# Substitutions in a minibinder against a PadR family regulator

Target, a PadR family transcriptional regulator from Bacillota: MNTQLKKGILELCVLSVISKHDSYGYEIIDQIKDKIPMSEGTIYPMLRRLKNDKYLEDYTEQSESGPSRKYYKITDEGKKYLHSQLEDYKKLVESVKVLLEEGF

Starting minibinder, 88 residues: SEAEELYDEVQYLQDMAMFLAFKKGNRRARRALRRFVRAVLGDGAADGEDDSDGDYQAVVAQLAKEPRKVRRAARTFRRDLREAEAAQ

The site combines a helical surface of the target, bearing Tyr26, Ile29, Glu40, Tyr44 and Arg48, with a loop and strand running from Gly66 to Tyr72. The binder's first helix lies across both, meeting target Arg48 at one end, the tyrosines in the middle and Pro67 at the other end.

All structures and outcomes here are computed predictions, and none is measured experimentally. Each trial modifies the parent sequence, meaning the best binder so far, and is compared with it.

## Trial 1: p.Lys23Arg

Binder Lys23, late in helix 1, has no stable contact with the target. The substitution is predicted to be neutral, and the parent sequence stays. Arginine only grazes target Tyr24 and Glu27, probably too lightly to matter.

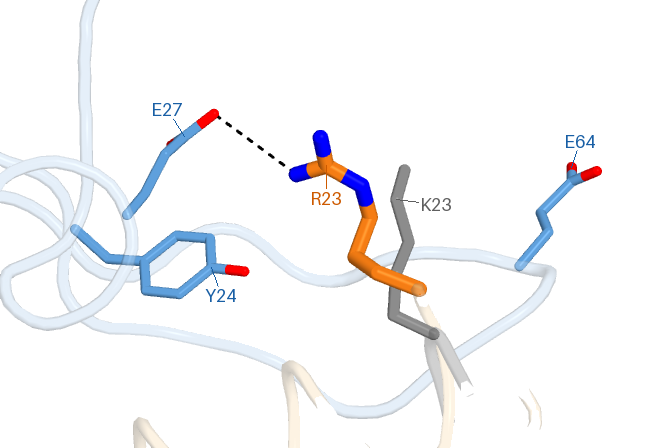
The p.Lys23Arg site, with the old side chain gray, the new one orange, and target Tyr24, Glu27 and Glu64 blue. The close-ups each come from a single predicted structure, whose polar contacts are dashed; only those that persist from model to model count as bonds in the text.

## Trial 2: p.Gln11Tyr + p.Asp15Trp

In helix 1, binder Gln11 rests against target Tyr44 and hydrogen-bonds to Tyr72, while binder Asp15 touches target Tyr24 and Tyr26 and hydrogen-bonds to Tyr44. The variant scores far below the parent sequence and is dropped. It cannot be reliably placed on the target. Two bulky rings may not fit where smaller polar groups sit.

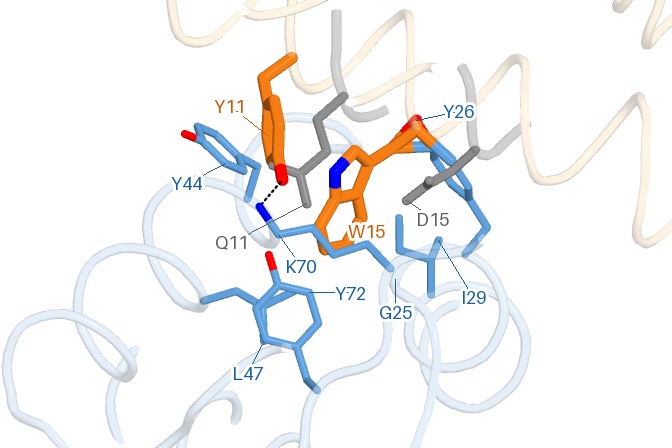
The p.Gln11Tyr + p.Asp15Trp sites, with target Tyr26, Tyr44 and Tyr72.

## Trial 3: p.Phe19Ile + p.Ser52Tyr

Binder Phe19 in helix 1 lies against target Tyr26, and binder loop residue Ser52 against target Pro67. The pair is expected to reduce affinity and is not kept. The binding geometry becomes uncertain. Losing an aromatic contact could be responsible, as could crowding at the loop.

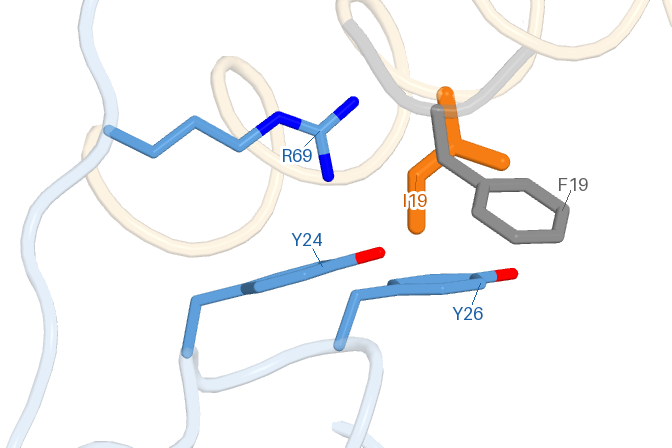
Close-up of p.Phe19Ile with target Tyr24, Tyr26 and Arg69.

## Trial 4: p.Met16Asp + p.Phe19Glu

Binder Met16 and Phe19, a helical turn apart, both cover target Tyr26. The modelled interaction gets much weaker, so the parent sequence stands. No dependable arrangement of the complex emerges. Two carboxylates, costly to strip of water, are probably poor cover for an aromatic ring.

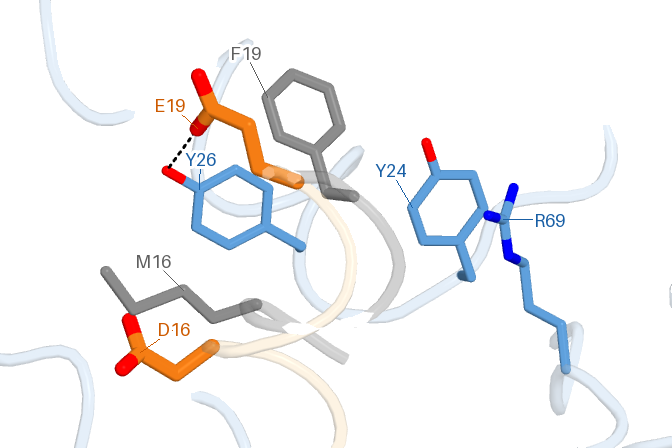
The p.Met16Asp + p.Phe19Glu sites, with target Tyr24, Tyr26 and Arg69.

## Trial 5: p.Met16Lys + p.Phe22Tyr

Binder Met16 touches target Tyr26, and binder Phe22, further along helix 1, sits on target Gly66 and Pro67. The pair is predicted to be beneficial, and both substitutions enter the parent sequence.

Lys16 keeps the ring contact and adds a salt bridge to target Glu40, which also gains a hydrogen bond from binder Tyr12 and loses its bridge to binder Arg78. Tyr22 preserves the loop contacts. Lysine plausibly suits this spot by offering a hydrocarbon stem to the ring and a charged tip to the acid, though neither substitution is tested alone.

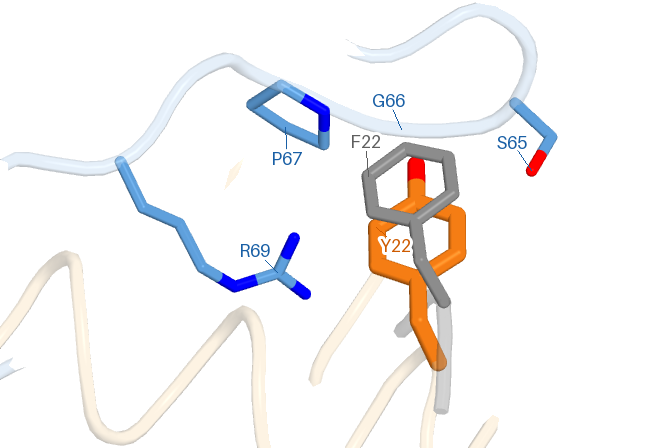
Close-up of p.Phe22Tyr with target Ser65, Gly66, Pro67 and Arg69.

## Trial 6: p.Asp8Glu + p.Met18Asp

In helix 1, binder Asp8 touches target Tyr44 and Pro45 and forms a salt bridge with Arg48. Binder Met18 lies against target Pro67 and Arg69. The variant underperforms in silico and is set aside.

Glu8 loses the bridge, while Asp18 gains one to target Arg69 and binder Gln11 hydrogen-bonds to target Tyr72. The new bonds apparently fail to repay the loss of the old bridge, of methionine's nonpolar surface, or both.

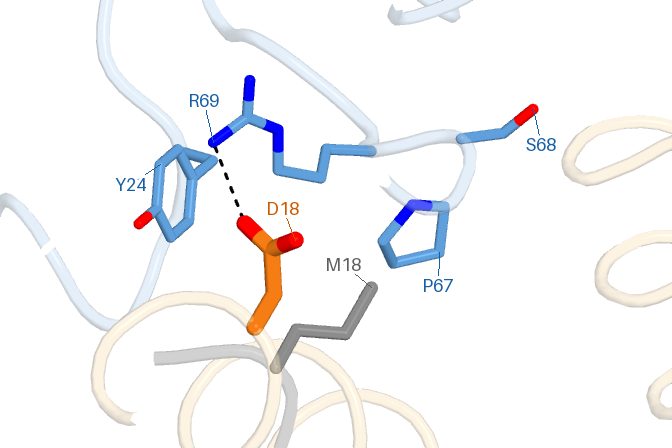
Close-up of p.Met18Asp with target Tyr24, Pro67, Ser68 and Arg69.

## Trial 7: p.Asp15Val + p.Tyr56Asn

Binder Asp15 now touches target Tyr24 and Tyr44, hydrogen-bonding to Tyr44 and the Gly25 backbone. Binder Tyr56, in helix 3, leans on target Lys70. The pair is predicted to be strongly deleterious and is discarded. The new contacts cannot be assigned reliably. Valine's inability to form side-chain hydrogen bonds may contribute, as may the missing ring at position 56.

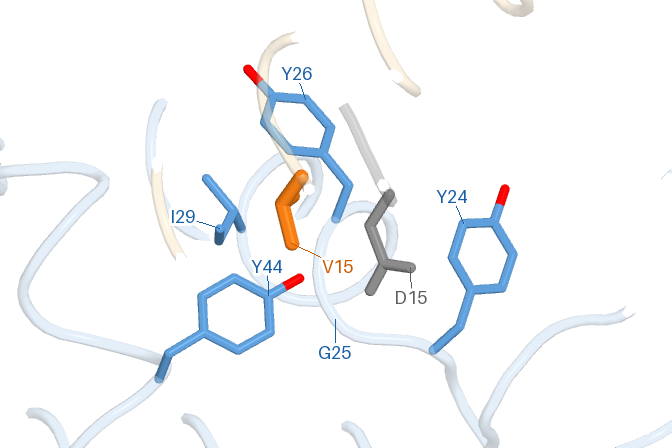
Close-up of p.Asp15Val with target Tyr24, Gly25, Tyr26 and Tyr44.

## Trial 8: p.Tyr7Glu

Binder Tyr7, early in helix 1, hydrogen-bonds to target Lys70. The substitution is expected to enhance affinity and is carried forward. Glu7 forms a salt bridge with target Arg48 instead, and binder Gln11 regains its hydrogen bond to target Tyr72. Another acid beside binder Glu4 and Asp8 likely complements the arginine's positive charge.

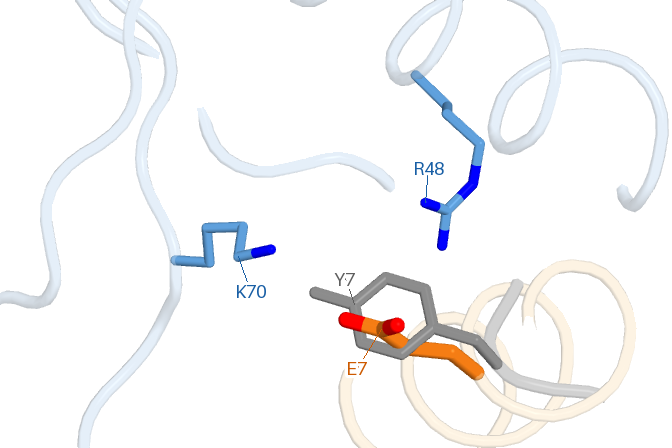
Close-up of p.Tyr7Glu with target Arg48 and Lys70.

## Trial 9: p.Glu4Arg + p.Phe19Leu

Binder Glu4 lies against target Arg48, and binder Phe19 against target Tyr26 and Asp30. This variant scores far below the parent sequence, which is retained.

Arg4 puts a positive charge beside target Arg48, and the bridge from binder Glu7 disappears. Leu19 still reaches target Tyr26 but not Asp30. Repulsion is a likely cause, possibly compounded by the reduced packing.

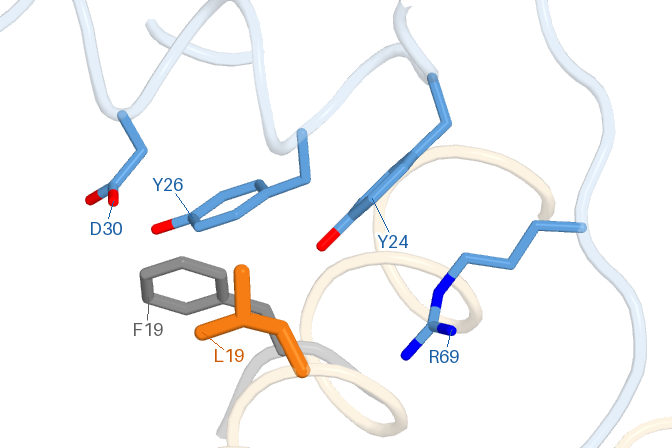
Close-up of p.Phe19Leu with target Tyr24, Tyr26, Asp30 and Arg69.

## Trial 10: p.Gly54Leu + p.Leu63Pro

Binder Gly54, in a loop, just brushes target Ser68, while binder Leu63 in helix 3 makes no consistent target contact. The modelled interaction gets stronger, and the variant becomes the parent sequence.

Leu54 settles against target Pro67 and binder Gln57 gains a hydrogen bond to target Thr60, although binder Glu7 loses its salt bridge. The added nonpolar contact may explain the gain. Pro63 stays off the interface, but proline can reshape a helix, so an indirect effect is possible.

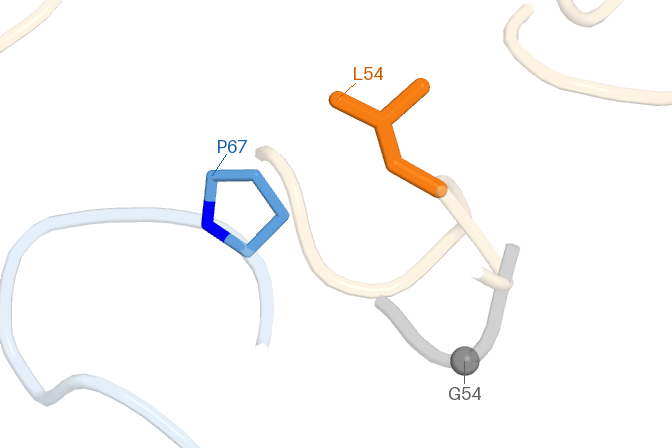
Close-up of p.Gly54Leu with target Pro67, the old binder superimposed on the new pose.

## Trial 11: p.Asp8Arg + p.Asp15Leu

Binder Asp8 touches target Tyr44 and Pro45 and pairs with Arg48. Binder Asp15 sits among target Tyr24, Tyr26 and Tyr44, hydrogen-bonded to Tyr44 and the Gly25 backbone. The pair is expected to reduce affinity sharply and is rejected. No trustworthy binding mode results. Charge reversal near target Arg48 and the loss of a polar group at position 15 are both plausible causes.

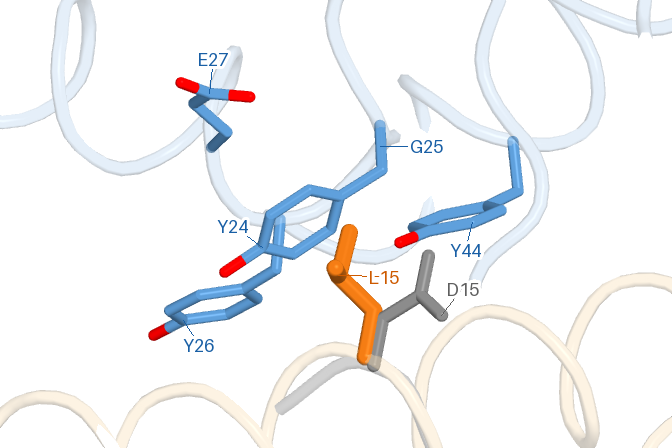
Close-up of p.Asp15Leu, superimposed on the earlier design's pose, with target Tyr24, Gly25, Tyr26 and Tyr44.

## Trial 12: p.Lys16Gln + p.Phe19Glu

Binder Lys16 and Phe19 share target Tyr26, the first also bridging to target Glu40 and the second touching Asp30. The variant underperforms in silico and is not adopted.

Both new residues still touch target Tyr26, but Gln16 has no salt bridge. Glu19 pairs with target Arg69 and, like binder Lys23, hydrogen-bonds to target Tyr24. Meanwhile binder Tyr12 loses its bond to target Glu40, and binder Asp15 loses target Tyr24 and Gly25. The new polar contacts seem worth less than those they displace.

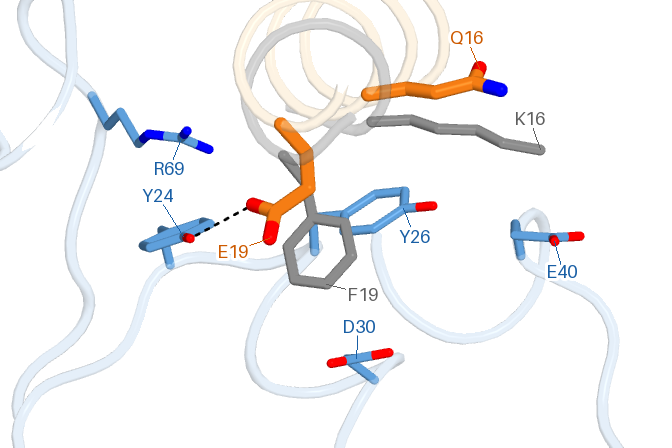
The p.Lys16Gln + p.Phe19Glu sites, with target Tyr24, Tyr26, Asp30, Glu40 and Arg69.

## Trial 13: p.Gln11Ile

In the current parent sequence, binder Gln11 rests on target Tyr44. The substitution is predicted to be neutral, so glutamine stays. Isoleucine keeps that contact, and binder Tyr56 picks up target Arg69. Packing by a medium-sized side chain may be enough here.

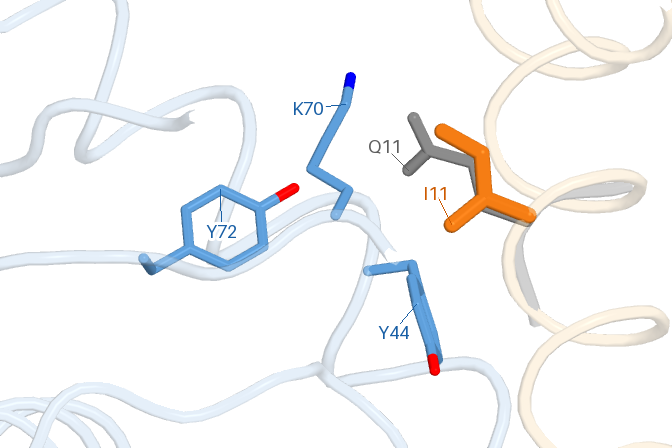
Close-up of p.Gln11Ile with target Tyr44, Lys70 and Tyr72.

## Trial 14: p.Asp15Ser

Binder Asp15 contacts target Tyr24, Tyr26 and Tyr44, with hydrogen bonds to Tyr44 and the Gly25 backbone. The modelled interaction gets weaker, and aspartate is retained.

Serine still bonds to target Tyr44 and touches Tyr26, but its backbone bond goes to Tyr26 and it no longer packs against Tyr24 or Tyr44. Binder Phe19 gains contact with target Tyr24. A short hydroxyl probably replaces the carboxylate only in part.

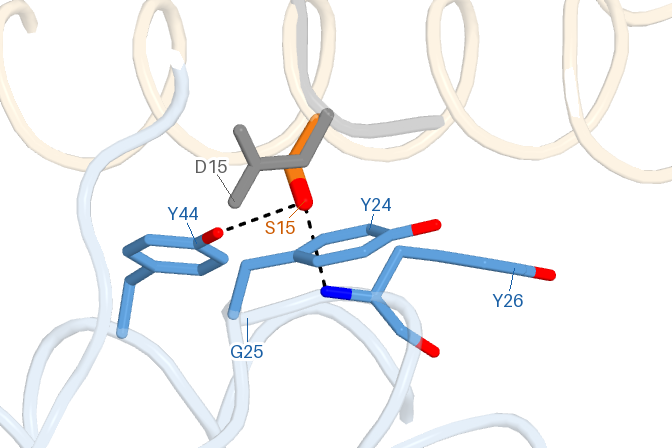
Close-up of p.Asp15Ser with target Tyr24, Gly25, Tyr26 and Tyr44.

## Trial 15: p.Val60Leu

Binder Val60, in helix 3, has no lasting contact with the target. The variant outperforms the parent sequence in silico and replaces it.

Leu60 only skims target Lys70. Elsewhere, binder Glu7 regains its bridge to target Arg48, binder Tyr56 meets target Arg69, and binder Asp15 loses its bond to target Gly25. Leucine's own contact hardly explains the gain, which may reflect a small shift in how the binder sits.

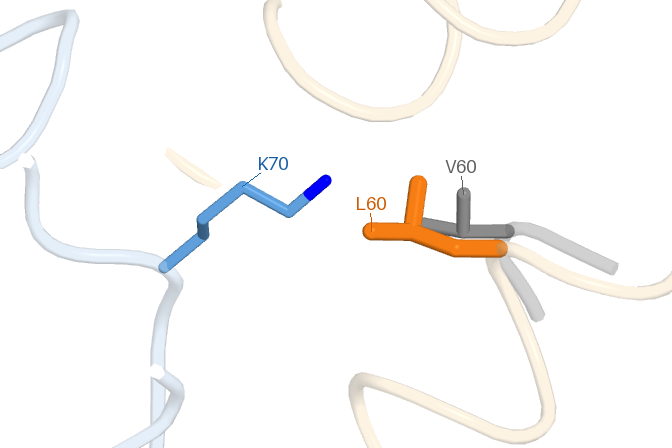
Close-up of p.Val60Leu with target Lys70.

## Trial 16: p.Met18Arg

Binder Met18 lies across target Pro67 and Arg69. The substitution is predicted to be strongly deleterious and is dropped. Arg18 keeps only the proline contact. Binder Tyr22 loses target Gly66 and binder Leu54 loses target Pro67, though binder Asp8 adds packing against target Arg48. A positive charge near target Arg69 probably loosens the fit around the loop.

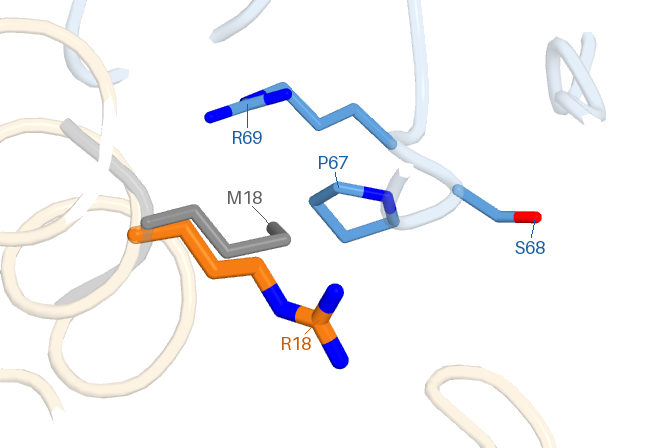
Close-up of p.Met18Arg with target Pro67, Ser68 and Arg69.

## Trial 17: p.Glu4Trp + p.Met18Tyr

Binder Glu4 engages target Arg48 through packing, a salt bridge and a backbone hydrogen bond. Binder Met18 covers target Pro67 and Arg69. The variant scores below the parent sequence and is not kept.

Trp4 moves onto target Glu40, Gly41, Tyr44 and Pro45. Tyr18 keeps methionine's partners, touches target Tyr24 and hydrogen-bonds to Arg69. Binder Glu2 reaches target Arg49, and binder Ala3 and Glu5 engage target Arg48. However, binder Glu7 and Lys16 lose their salt bridges, and binder Tyr12 its bond to target Glu40. The large rings appear to add contacts at the expense of better ones.

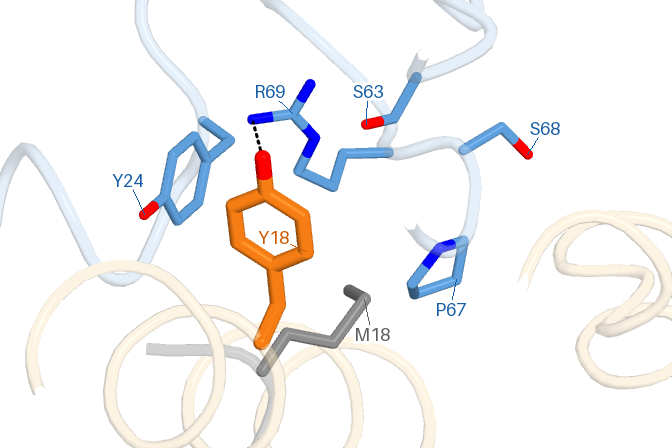
Close-up of p.Met18Tyr with target Tyr24, Pro67 and Arg69.

## Trial 18: p.Tyr12Phe

Binder Tyr12, midway along helix 1, nestles among target Tyr26, Ile29, Glu40 and Tyr44 and hydrogen-bonds to Glu40. The variant scores about level with the parent sequence, which remains in place. Phenylalanine keeps the packing without the bond, suggesting that the ring matters more than its hydroxyl.

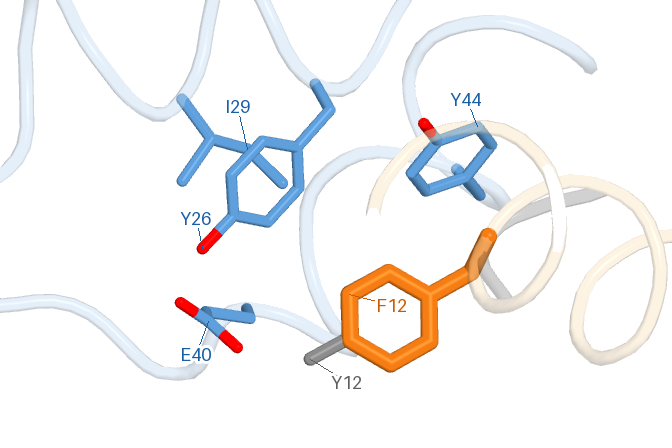
Close-up of p.Tyr12Phe with target Tyr26, Ile29, Glu40 and Tyr44.

## The final design and what the predictions favor

The best design comes from trial 15 and carries p.Tyr7Glu + p.Met16Lys + p.Phe22Tyr + p.Gly54Leu + p.Val60Leu + p.Leu63Pro. It far outperforms the starting design in silico, and its interface is predicted with confidence.

Final sequence: SEAEELEDEVQYLQDKAMFLAYKKGNRRARRALRRFVRAVLGDGAADGEDDSDLDYQAVLAQPAKEPRKVRRAARTFRRDLREAEAAQ

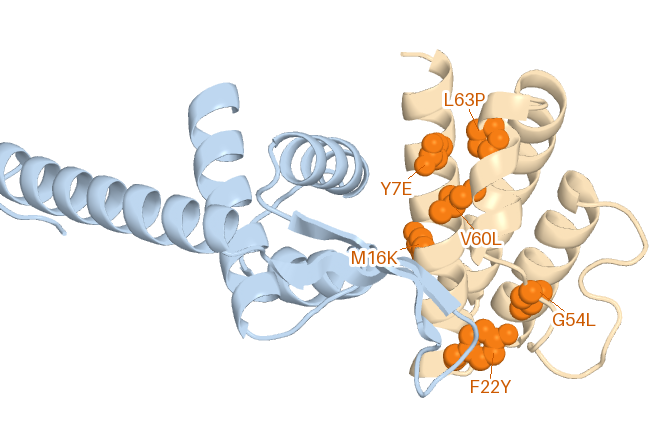
The final complex, with the target pale blue, the binder pale orange and side chains that differ from the start as orange spheres.

The predictions favor a first helix whose chemistry changes along its length. It begins with acids at binder positions 4, 7 and 8, facing target Arg48. In the middle, aromatic rings at 12 and 19 meet target Tyr26, aspartate at 15 hydrogen-bonds to target Tyr44, and lysine at 16 reaches target Glu40. Position 11 accepts glutamine or isoleucine. Around target Pro67, the favored set is binder Met18, an aromatic ring at 22 and Leu54, with Leu60 apparently helping indirectly. The preferences at 4, 8, 16, 19, 22 and 54 rest on paired substitutions and are less certain.

The predictions disfavor positive charge near target Arg48 or Arg69, acids at binder positions 18 and 19, and every tested replacement of binder Asp15. They also argue against adding contacts at the cost of the existing packing and charge pairs, since several variants gain a salt bridge or hydrogen bond and still score below their parent sequence.